The starting design was a nanobody directed at ribonuclease P protein component 1 from a DPANN-group archaeon. All structures and binding outcomes described here were computed, not measured.

Target sequence: MHRRDIPRRELIGLEVKVVDASNKDLIGIHGIMVNETKNTLVIEHENKTKTVFKDQVTLQVKMDGNTVRIDGKMLLGRSEDRVKK

Starting nanobody: DVQLQESGGGSVQAGGSLTLSCTASGLTSGIYIMGWYRQAPGKERELIATINDIGIIYYKDSVQGRFIITRDNTGDNTKSTVTLQMNRLKPEDTAVYYCNTLDLRRLRVTWGQGTRVTVSS

In silico complex, binder last:
Amino acid sequence: MHRRDIPRRELIGLEVKVVDASNKDLIGIHGIMVNETKNTLVIEHENKTKTVFKDQVTLQVKMDGNTVRIDGKMLLGRSEDRVKK
Amino acid sequence: DVQLQESGGGSVQAGGSLTLSCTASGLTSGIYIMGWYRQAPGKERELIATINDIGIIYYKDSVQGRFIITRDNTGDNTKSTVTLQMNRLKPEDTAVYYCNTLDLRRLRVTWGQGTRVTVSS
């Protein structure tokens, strides 16, 4: 989807899929990010949630109608702590 | 609108070094991940290194210890420059190298035009 008016400053609402992980049982977890902590992401799919550690996963994210892989370490910390002046 | 300016490519012999530079301009407040990708002839573009706004770095295993990514946000808040120092280059590092930015707040990706690196044996 090529919508330029997508959600805001936070990662909540982001559609994600785990495509690689140190724990291979996590591969395939997908859904909407509904919460995050310093070290974890909470992903909701079909009214169920799963929590994964950011530094244990590689995420696939939809951006500009494309998919992009992001190493979860890039998302460590809360969103407000990641913004630099 | 983010614009990228890449520079620093060229030809070197195996064992040599090159430094690539990429300046992003037109940045607004946001969460930006900047990175370097490369594409060898006949292959898919691959991620080799990324760095976020607070200096957290990822390297692909094949370049770990040889390549160094740095990011300079000093001065103008609308610009950011990333540098890729490539040491101990091998012929298999030959590729077109692309800088990009990921704007995580706006879900936008901007790609550079690419710069050619050739490593001869």

Residues are numbered sequentially along each chain, without an antibody numbering scheme. The nanobody's CDR3 lay across a largely hydrophobic strand surface, with L102, L104, L107 and V109 together covering target L11, L14, M63, V68 and I70. Binder R105 and R108 faced the target's arginine-rich N-terminal loop. Binder I33 in CDR1 and N52 and I56 in CDR2 gathered around helical target M74, while binder I31 touched target V83 and binder Y58 met target D71. Each mutant was built from, and compared with, the working design, meaning the best obtained up to that point.

## Mutant 1: I31V+N52V

After I31V+N52V, the binder was predicted to bind far more loosely, and no reliable pose emerged. I31 had touched target V83, and N52 had hydrogen-bonded to the backbone of target M74. Valine shortens the first side chain and cannot make the second one's bond, so either change could have been responsible.

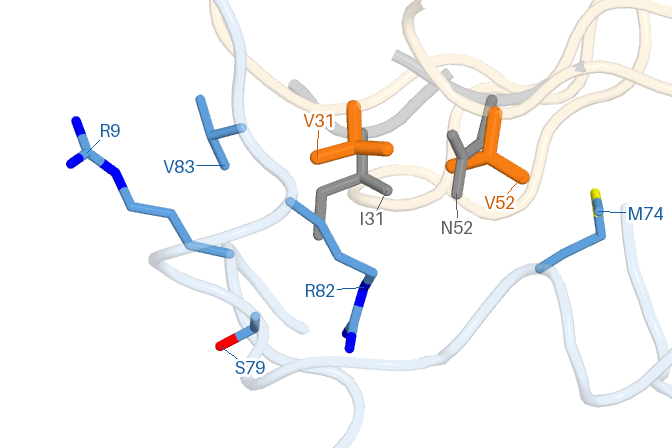
I31V+N52V laid onto the earlier pose near target M74 and V83, with old side chains gray, new ones orange and target residues blue. Dashes in these pictures mark polar contacts in a single prediction; the discussion ignores those that don't recur across predictions.

## Mutant 2: L107Y

L107Y raised predicted affinity and was carried into the working design. In CDR3, leucine had packed against target L14 and M63 and shared a backbone hydrogen bond with target D64. Tyrosine gave up that bond but kept the packing, reached target E10 and hydrogen-bonded to the backbone of target E10 and I12. The larger ring probably filled this site better, although binder L102 and L104 lost some contacts.

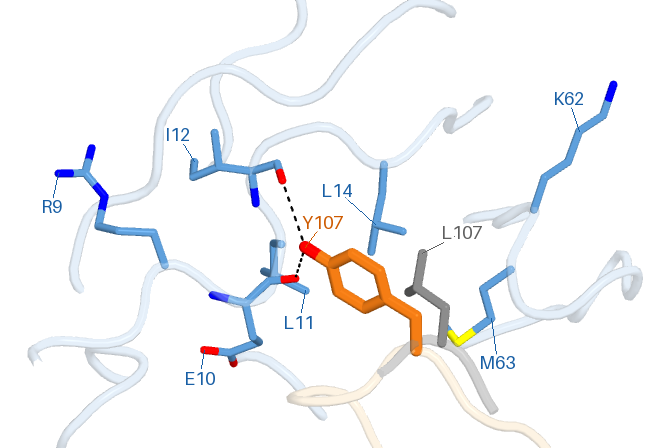
L107Y with target E10, I12, L14 and M63.

## Mutant 3: V109F

The V109F substitution sharply reduced predicted affinity. Valine had rested on target M63, N66 and V68, with a backbone hydrogen bond to target D64. The mutant could not be placed with confidence, suggesting that this part of CDR3 had too little room for a ring.

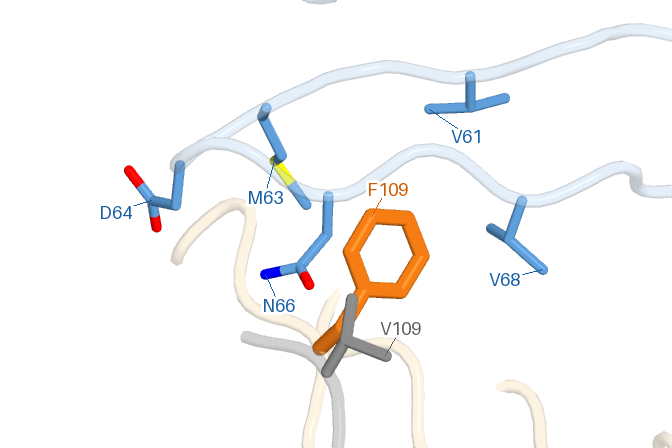
V109F beside target M63, D64, N66 and V68.

## Mutant 4: Y107W

With Y107W, affinity was expected to hold about steady, and tyrosine was retained. Tryptophan kept the hydrogen bond to the target E10 backbone and packed against target I12, G13, L14 and M63, while binder V109 lost its bond to target D64. The site apparently accepted a larger aromatic group without rewarding it.

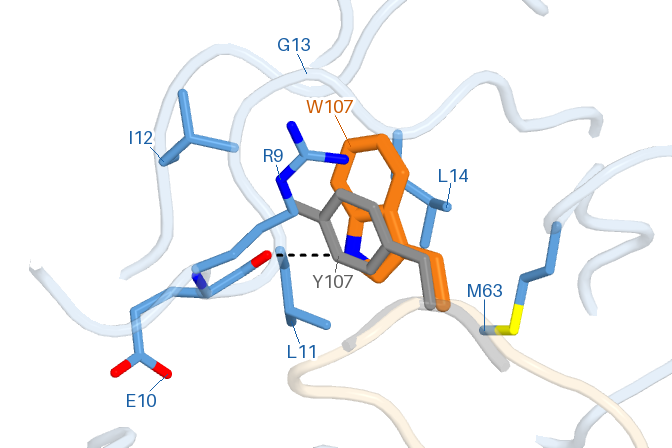
Y107W with target E10, I12, G13, L14 and M63.

## Mutant 5: S29R+I56T

In the S29R+I56T variant, the predicted interaction was strengthened, and both substitutions were kept. Position 29 in CDR1 made no consistent target contact as either residue. In CDR2, the smaller, more polar T56 still met target K73 and M74 but no longer L76. Binder L102 and L104 regained target M63, so the benefit may have been indirect, and it could not be assigned to either substitution.

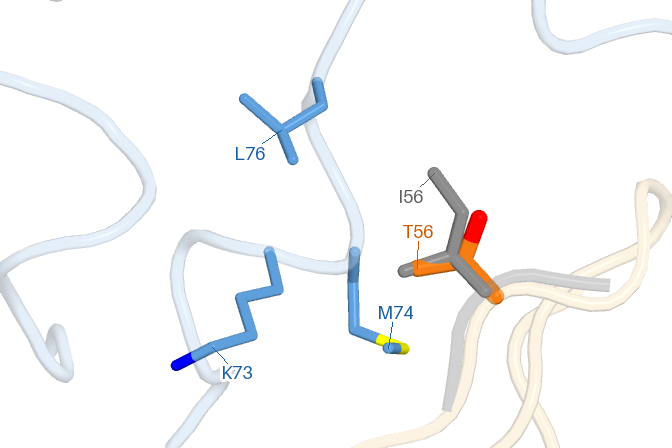
I56T beside target K73, M74 and L76.

## Mutant 6: I33Y+V109L

After I33Y+V109L, binding was predicted to be much weaker, with no dependable pose. I33 had packed against target M74, and V109 against target M63, D64 and N66. Both replacements are larger and lack β-branching, so crowding at either site was plausible.

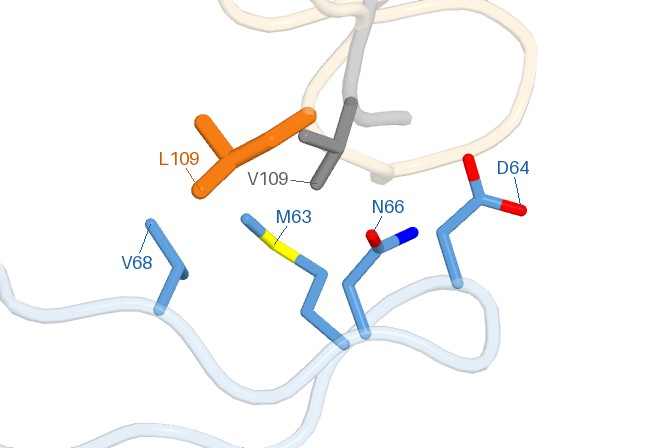
V109L laid onto the earlier pose near target M63, D64, N66 and V68.

## Mutant 7: Y107F+R108L

Y107F+R108L lowered predicted affinity. Phenylalanine lost tyrosine's hydrogen bond, by then made to the target L11 backbone, but kept the packing on target L11, L14 and M63 and added R8 and G13. R108 had only grazed target M63 and D64, whereas L108 packed against D64. Leucine is a poor partner for an acidic residue, but this pair alone could not distinguish that cost from the loss of the hydroxyl.

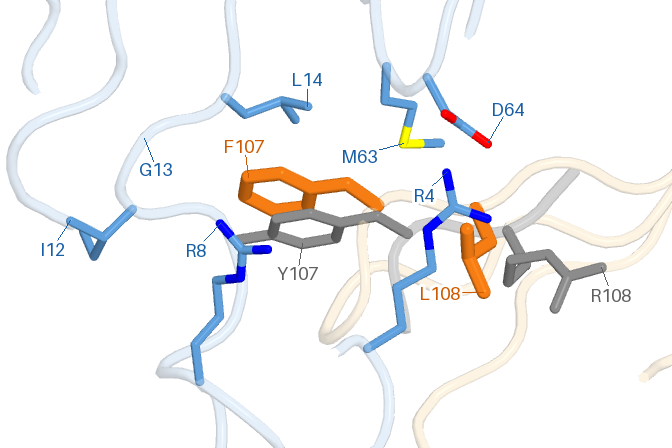
Y107F+R108L with target R8, L14, M63 and D64.

## Mutant 8: I31Y+I54D

The I31Y+I54D combination greatly reduced predicted affinity and left the pose unresolved. I31 had contacted target V83, and I54 in CDR2 had packed against target R82. Aspartate might in principle pair with that arginine, but it removes nonpolar surface, and tyrosine adds bulk nearby. Their effects were not separated.

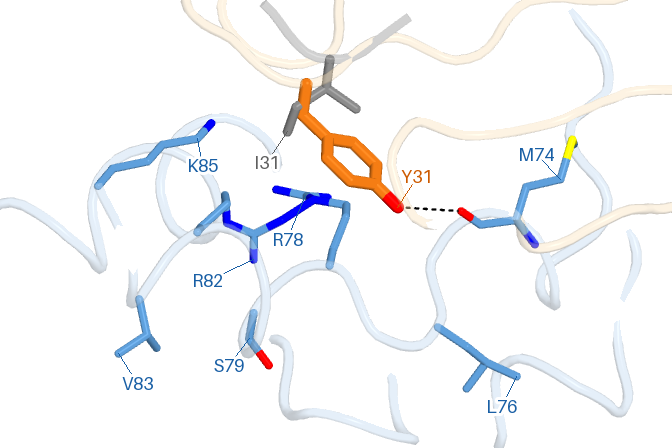
I31Y near target S79, R82 and V83.

## Mutant 9: L102N+L104M

With L102N+L104M, affinity was expected to fall steeply, and no convincing complex was obtained. L102 had covered target M63, V68 and I70, and L104 had also touched target M63. Placing a polar amide on this hydrophobic patch seemed the likelier cause, although the more conservative methionine may have contributed.

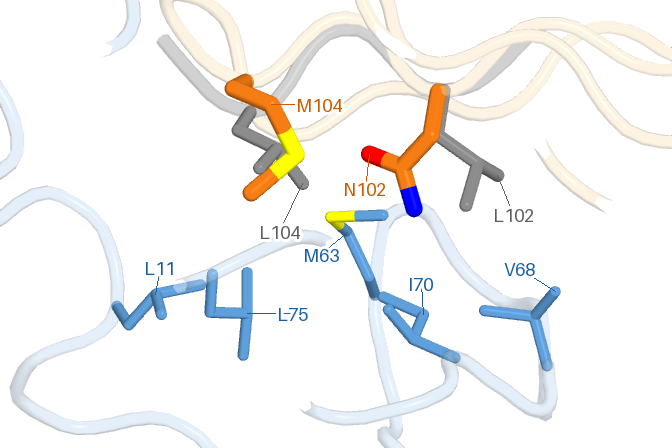
L102N+L104M laid onto the earlier pose near target M63, V68 and I70.

## Mutant 10: Y107L+V109Q

In the Y107L+V109Q variant, the predicted interaction was greatly weakened. L107 kept target L14 and M63 and recovered its backbone bond with target D64, but lost both packing and hydrogen bonding to target L11. Q109 preserved its backbone bond to target D64 and none of valine's packing. A new salt bridge between binder R105 and target E10 apparently did not compensate.

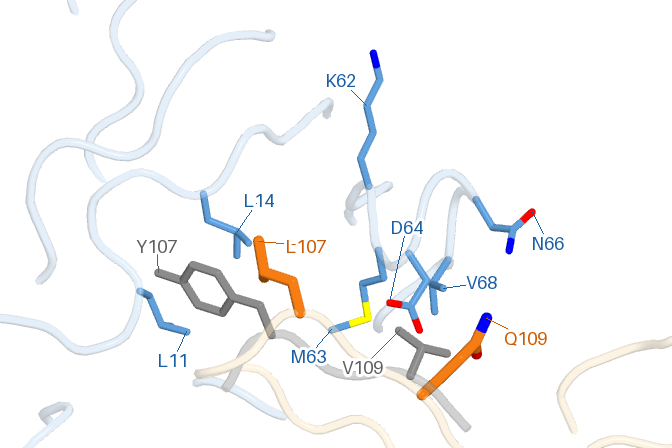
Y107L+V109Q with target L11, L14, M63, D64 and N66.

## Mutant 11: R108Y

After R108Y, the binder was predicted to bind far more loosely. Both residues only brushed target M63 and D64, and the small shifts elsewhere did not explain so large an effect. Arginine may offer useful charge near target D5 and D64, which would also fit the decline in the mutant containing R108L.

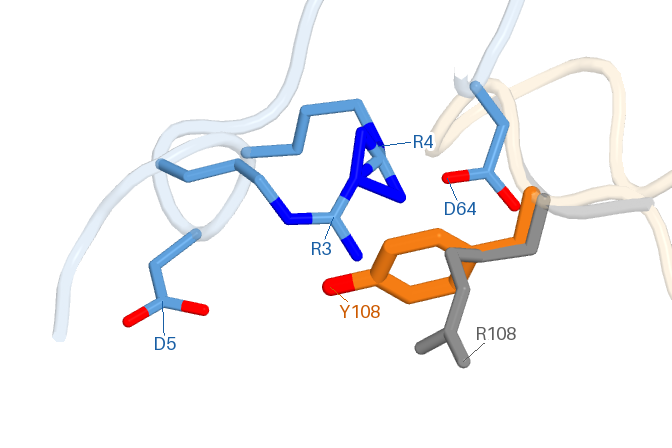
R108Y near target R4, D5 and D64.

## Mutant 12: I33V

I33V lowered predicted affinity by a large margin. Valine still touched target M74, but binder I54 lost target R82, and binder L102 and L104 lost target M63. A single methyl group thus seemed to help seat the neighboring loops.

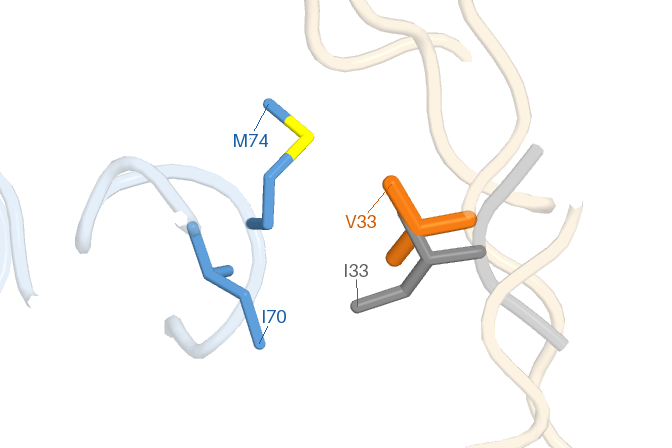
I33V beside target I70 and M74.

## Mutant 13: Y107L

The Y107L substitution reduced predicted affinity. Tyrosine had packed against target L11, L14 and M63 and bonded to the L11 backbone, whereas leucine reached only L14. This supported a preference for an aromatic ring. The decline was smaller than with Y107L+V109Q, implying that glutamine had imposed its own cost.

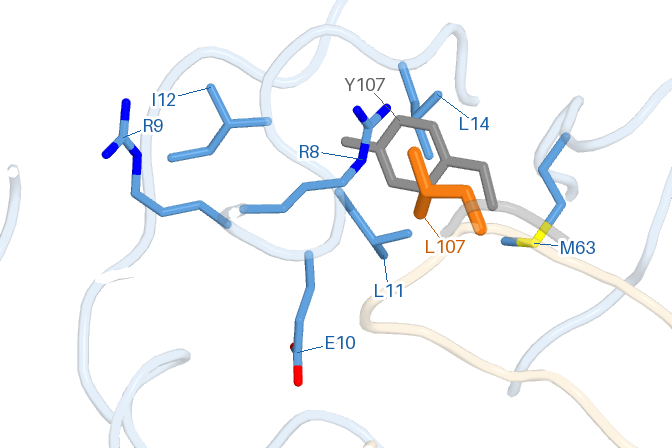
Y107L with target L11, L14 and M63.

## Mutant 14: I31E+Y107F

With I31E+Y107F, affinity was expected to rise, and this mutant became the working design. E31 exchanged isoleucine's contact with target V83 for packing and a salt bridge with target R82. F107 lost the hydrogen bond but packed against target R8, L11, L14 and M63, and binder R105 gained bonds to the target R8 backbone. Neither substitution was isolated, but the hydroxyl appeared dispensable, pointing to R108L as the likelier liability in mutant 7.

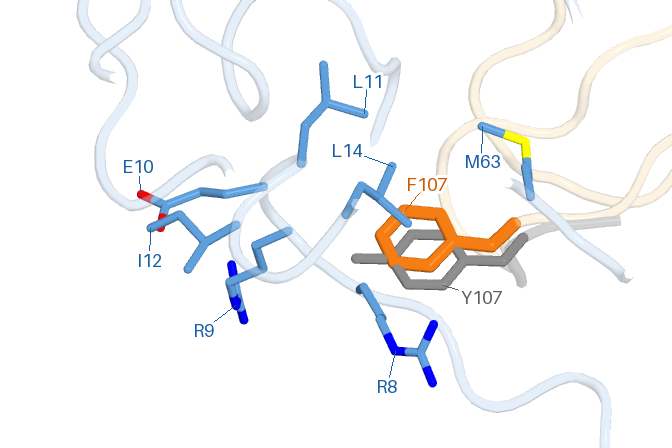
Y107F with target R8, L11, L14 and M63.

## Mutant 15: N52V+V109R

In the N52V+V109R variant, the predicted interaction was severely weakened, and the pose was uncertain. V52 could not reproduce asparagine's hydrogen bond to the target M74 backbone, while R109 put a long, charged side chain where valine had fitted against target M63, D64 and N66. Both positions had featured in earlier losses, and either could account for this one.

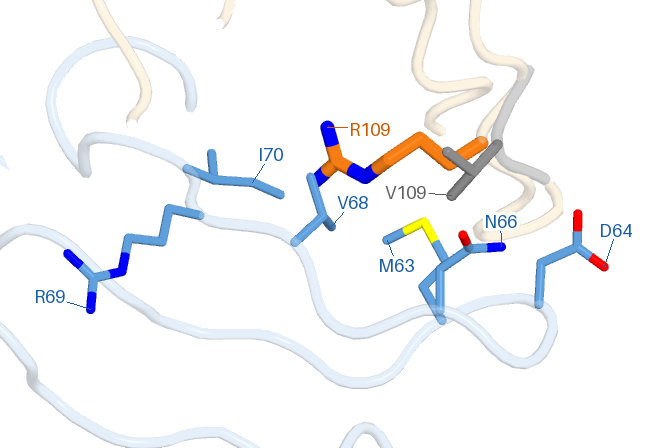
V109R laid onto the earlier pose near target M63, D64, N66 and V68.

## Mutant 16: E31Q

After E31Q, the binder was predicted to bind about as before, and glutamate was retained. Glutamine replaced the salt bridge to target R82 with hydrogen bonds and packing involving both target E10 and R82. A polar side chain of this length therefore seemed sufficient, even without a charge.

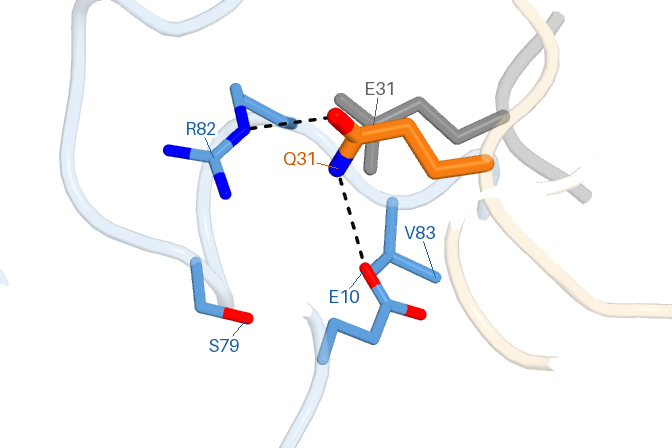
E31Q with target E10 and R82.

## Mutant 17: G30W+L102V

G30W+L102V lowered predicted affinity. G30 in CDR1 had scarcely reached target V83, and tryptophan found no lasting contact. The shorter V102 touched target M63 instead of V68 and I70, and binder R105 and V109 each lost a hydrogen bond. Reduced coverage of the strand surface was a plausible cause, as was the loss of glycine's flexibility.

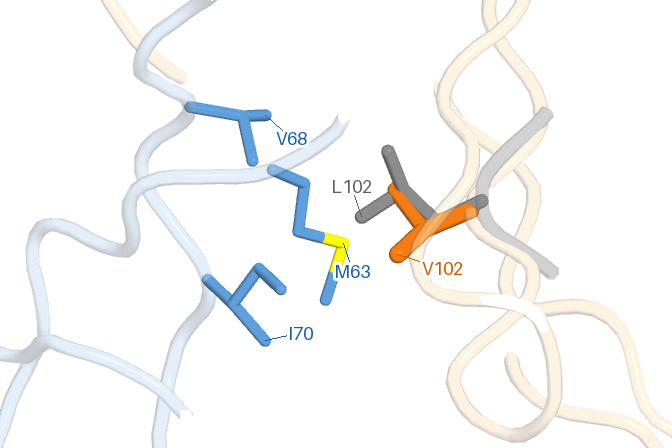
L102V beside target M63, V68 and I70.

## Mutant 18: G30F+L102D

The G30F+L102D combination drastically reduced predicted affinity and yielded no trustworthy pose. Aspartate put a charge where leucine had contacted target V68 and I70, and burying a carboxylate there would be costly. Phenylalanine at the peripheral position 30 may also have contributed, but both mutants with a polar residue 102 fared worse than the one with valine.

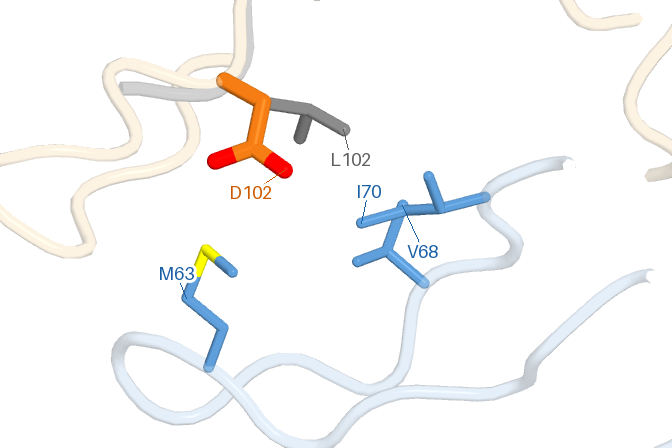
L102D laid onto the earlier pose near target M63, V68 and I70.

## Final design and target preferences

The best design overall was mutant 14, which differed from the start by S29R+I31E+I56T+L107F. It had a confidently modelled interface and was predicted to bind far more tightly than the starting nanobody.

Final sequence: DVQLQESGGGSVQAGGSLTLSCTASGLTRGEYIMGWYRQAPGKERELIATINDIGTIYYKDSVQGRFIITRDNTGDNTKSTVTLQMNRLKPEDTAVYYCNTLDLRRFRVTWGQGTRVTVSS

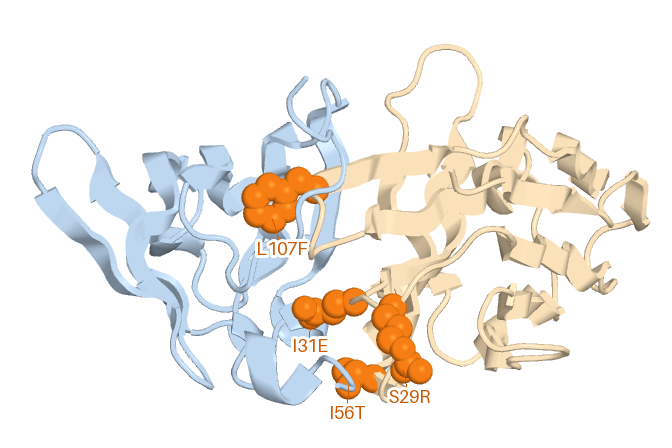
The final complex, with the target pale blue, the binder pale orange and side chains that differ from the start as orange spheres.

The predictions favored a hydrophobic CDR3 fitted closely to the target's strands and adjoining loop. This meant an aromatic residue at binder position 107 against target L11, L14 and M63, leucine at 102 over target V68 and I70, and a compact valine at 109 beside target M63 and N66. Around target M74, they favored keeping binder I33 and the hydrogen-bonding N52, although N52 was never changed alone.

At the edges, the predictions favored glutamate or glutamine at binder position 31, facing target R82, and arginine at 108, which formed a salt bridge with target D5 in the final model despite lying near target R4. Binder framework residues Y37, E44, L47 and W111 also engaged target N66, V68 and R69, but were not varied.

The clearest changes to avoid, according to the predictions, were shortening I33, placing a ring at 108 or 109, and returning 107 to leucine. Paired substitutions further argued against polar residues at 102 and 109, leucine at 108 and bulky aromatics at 30.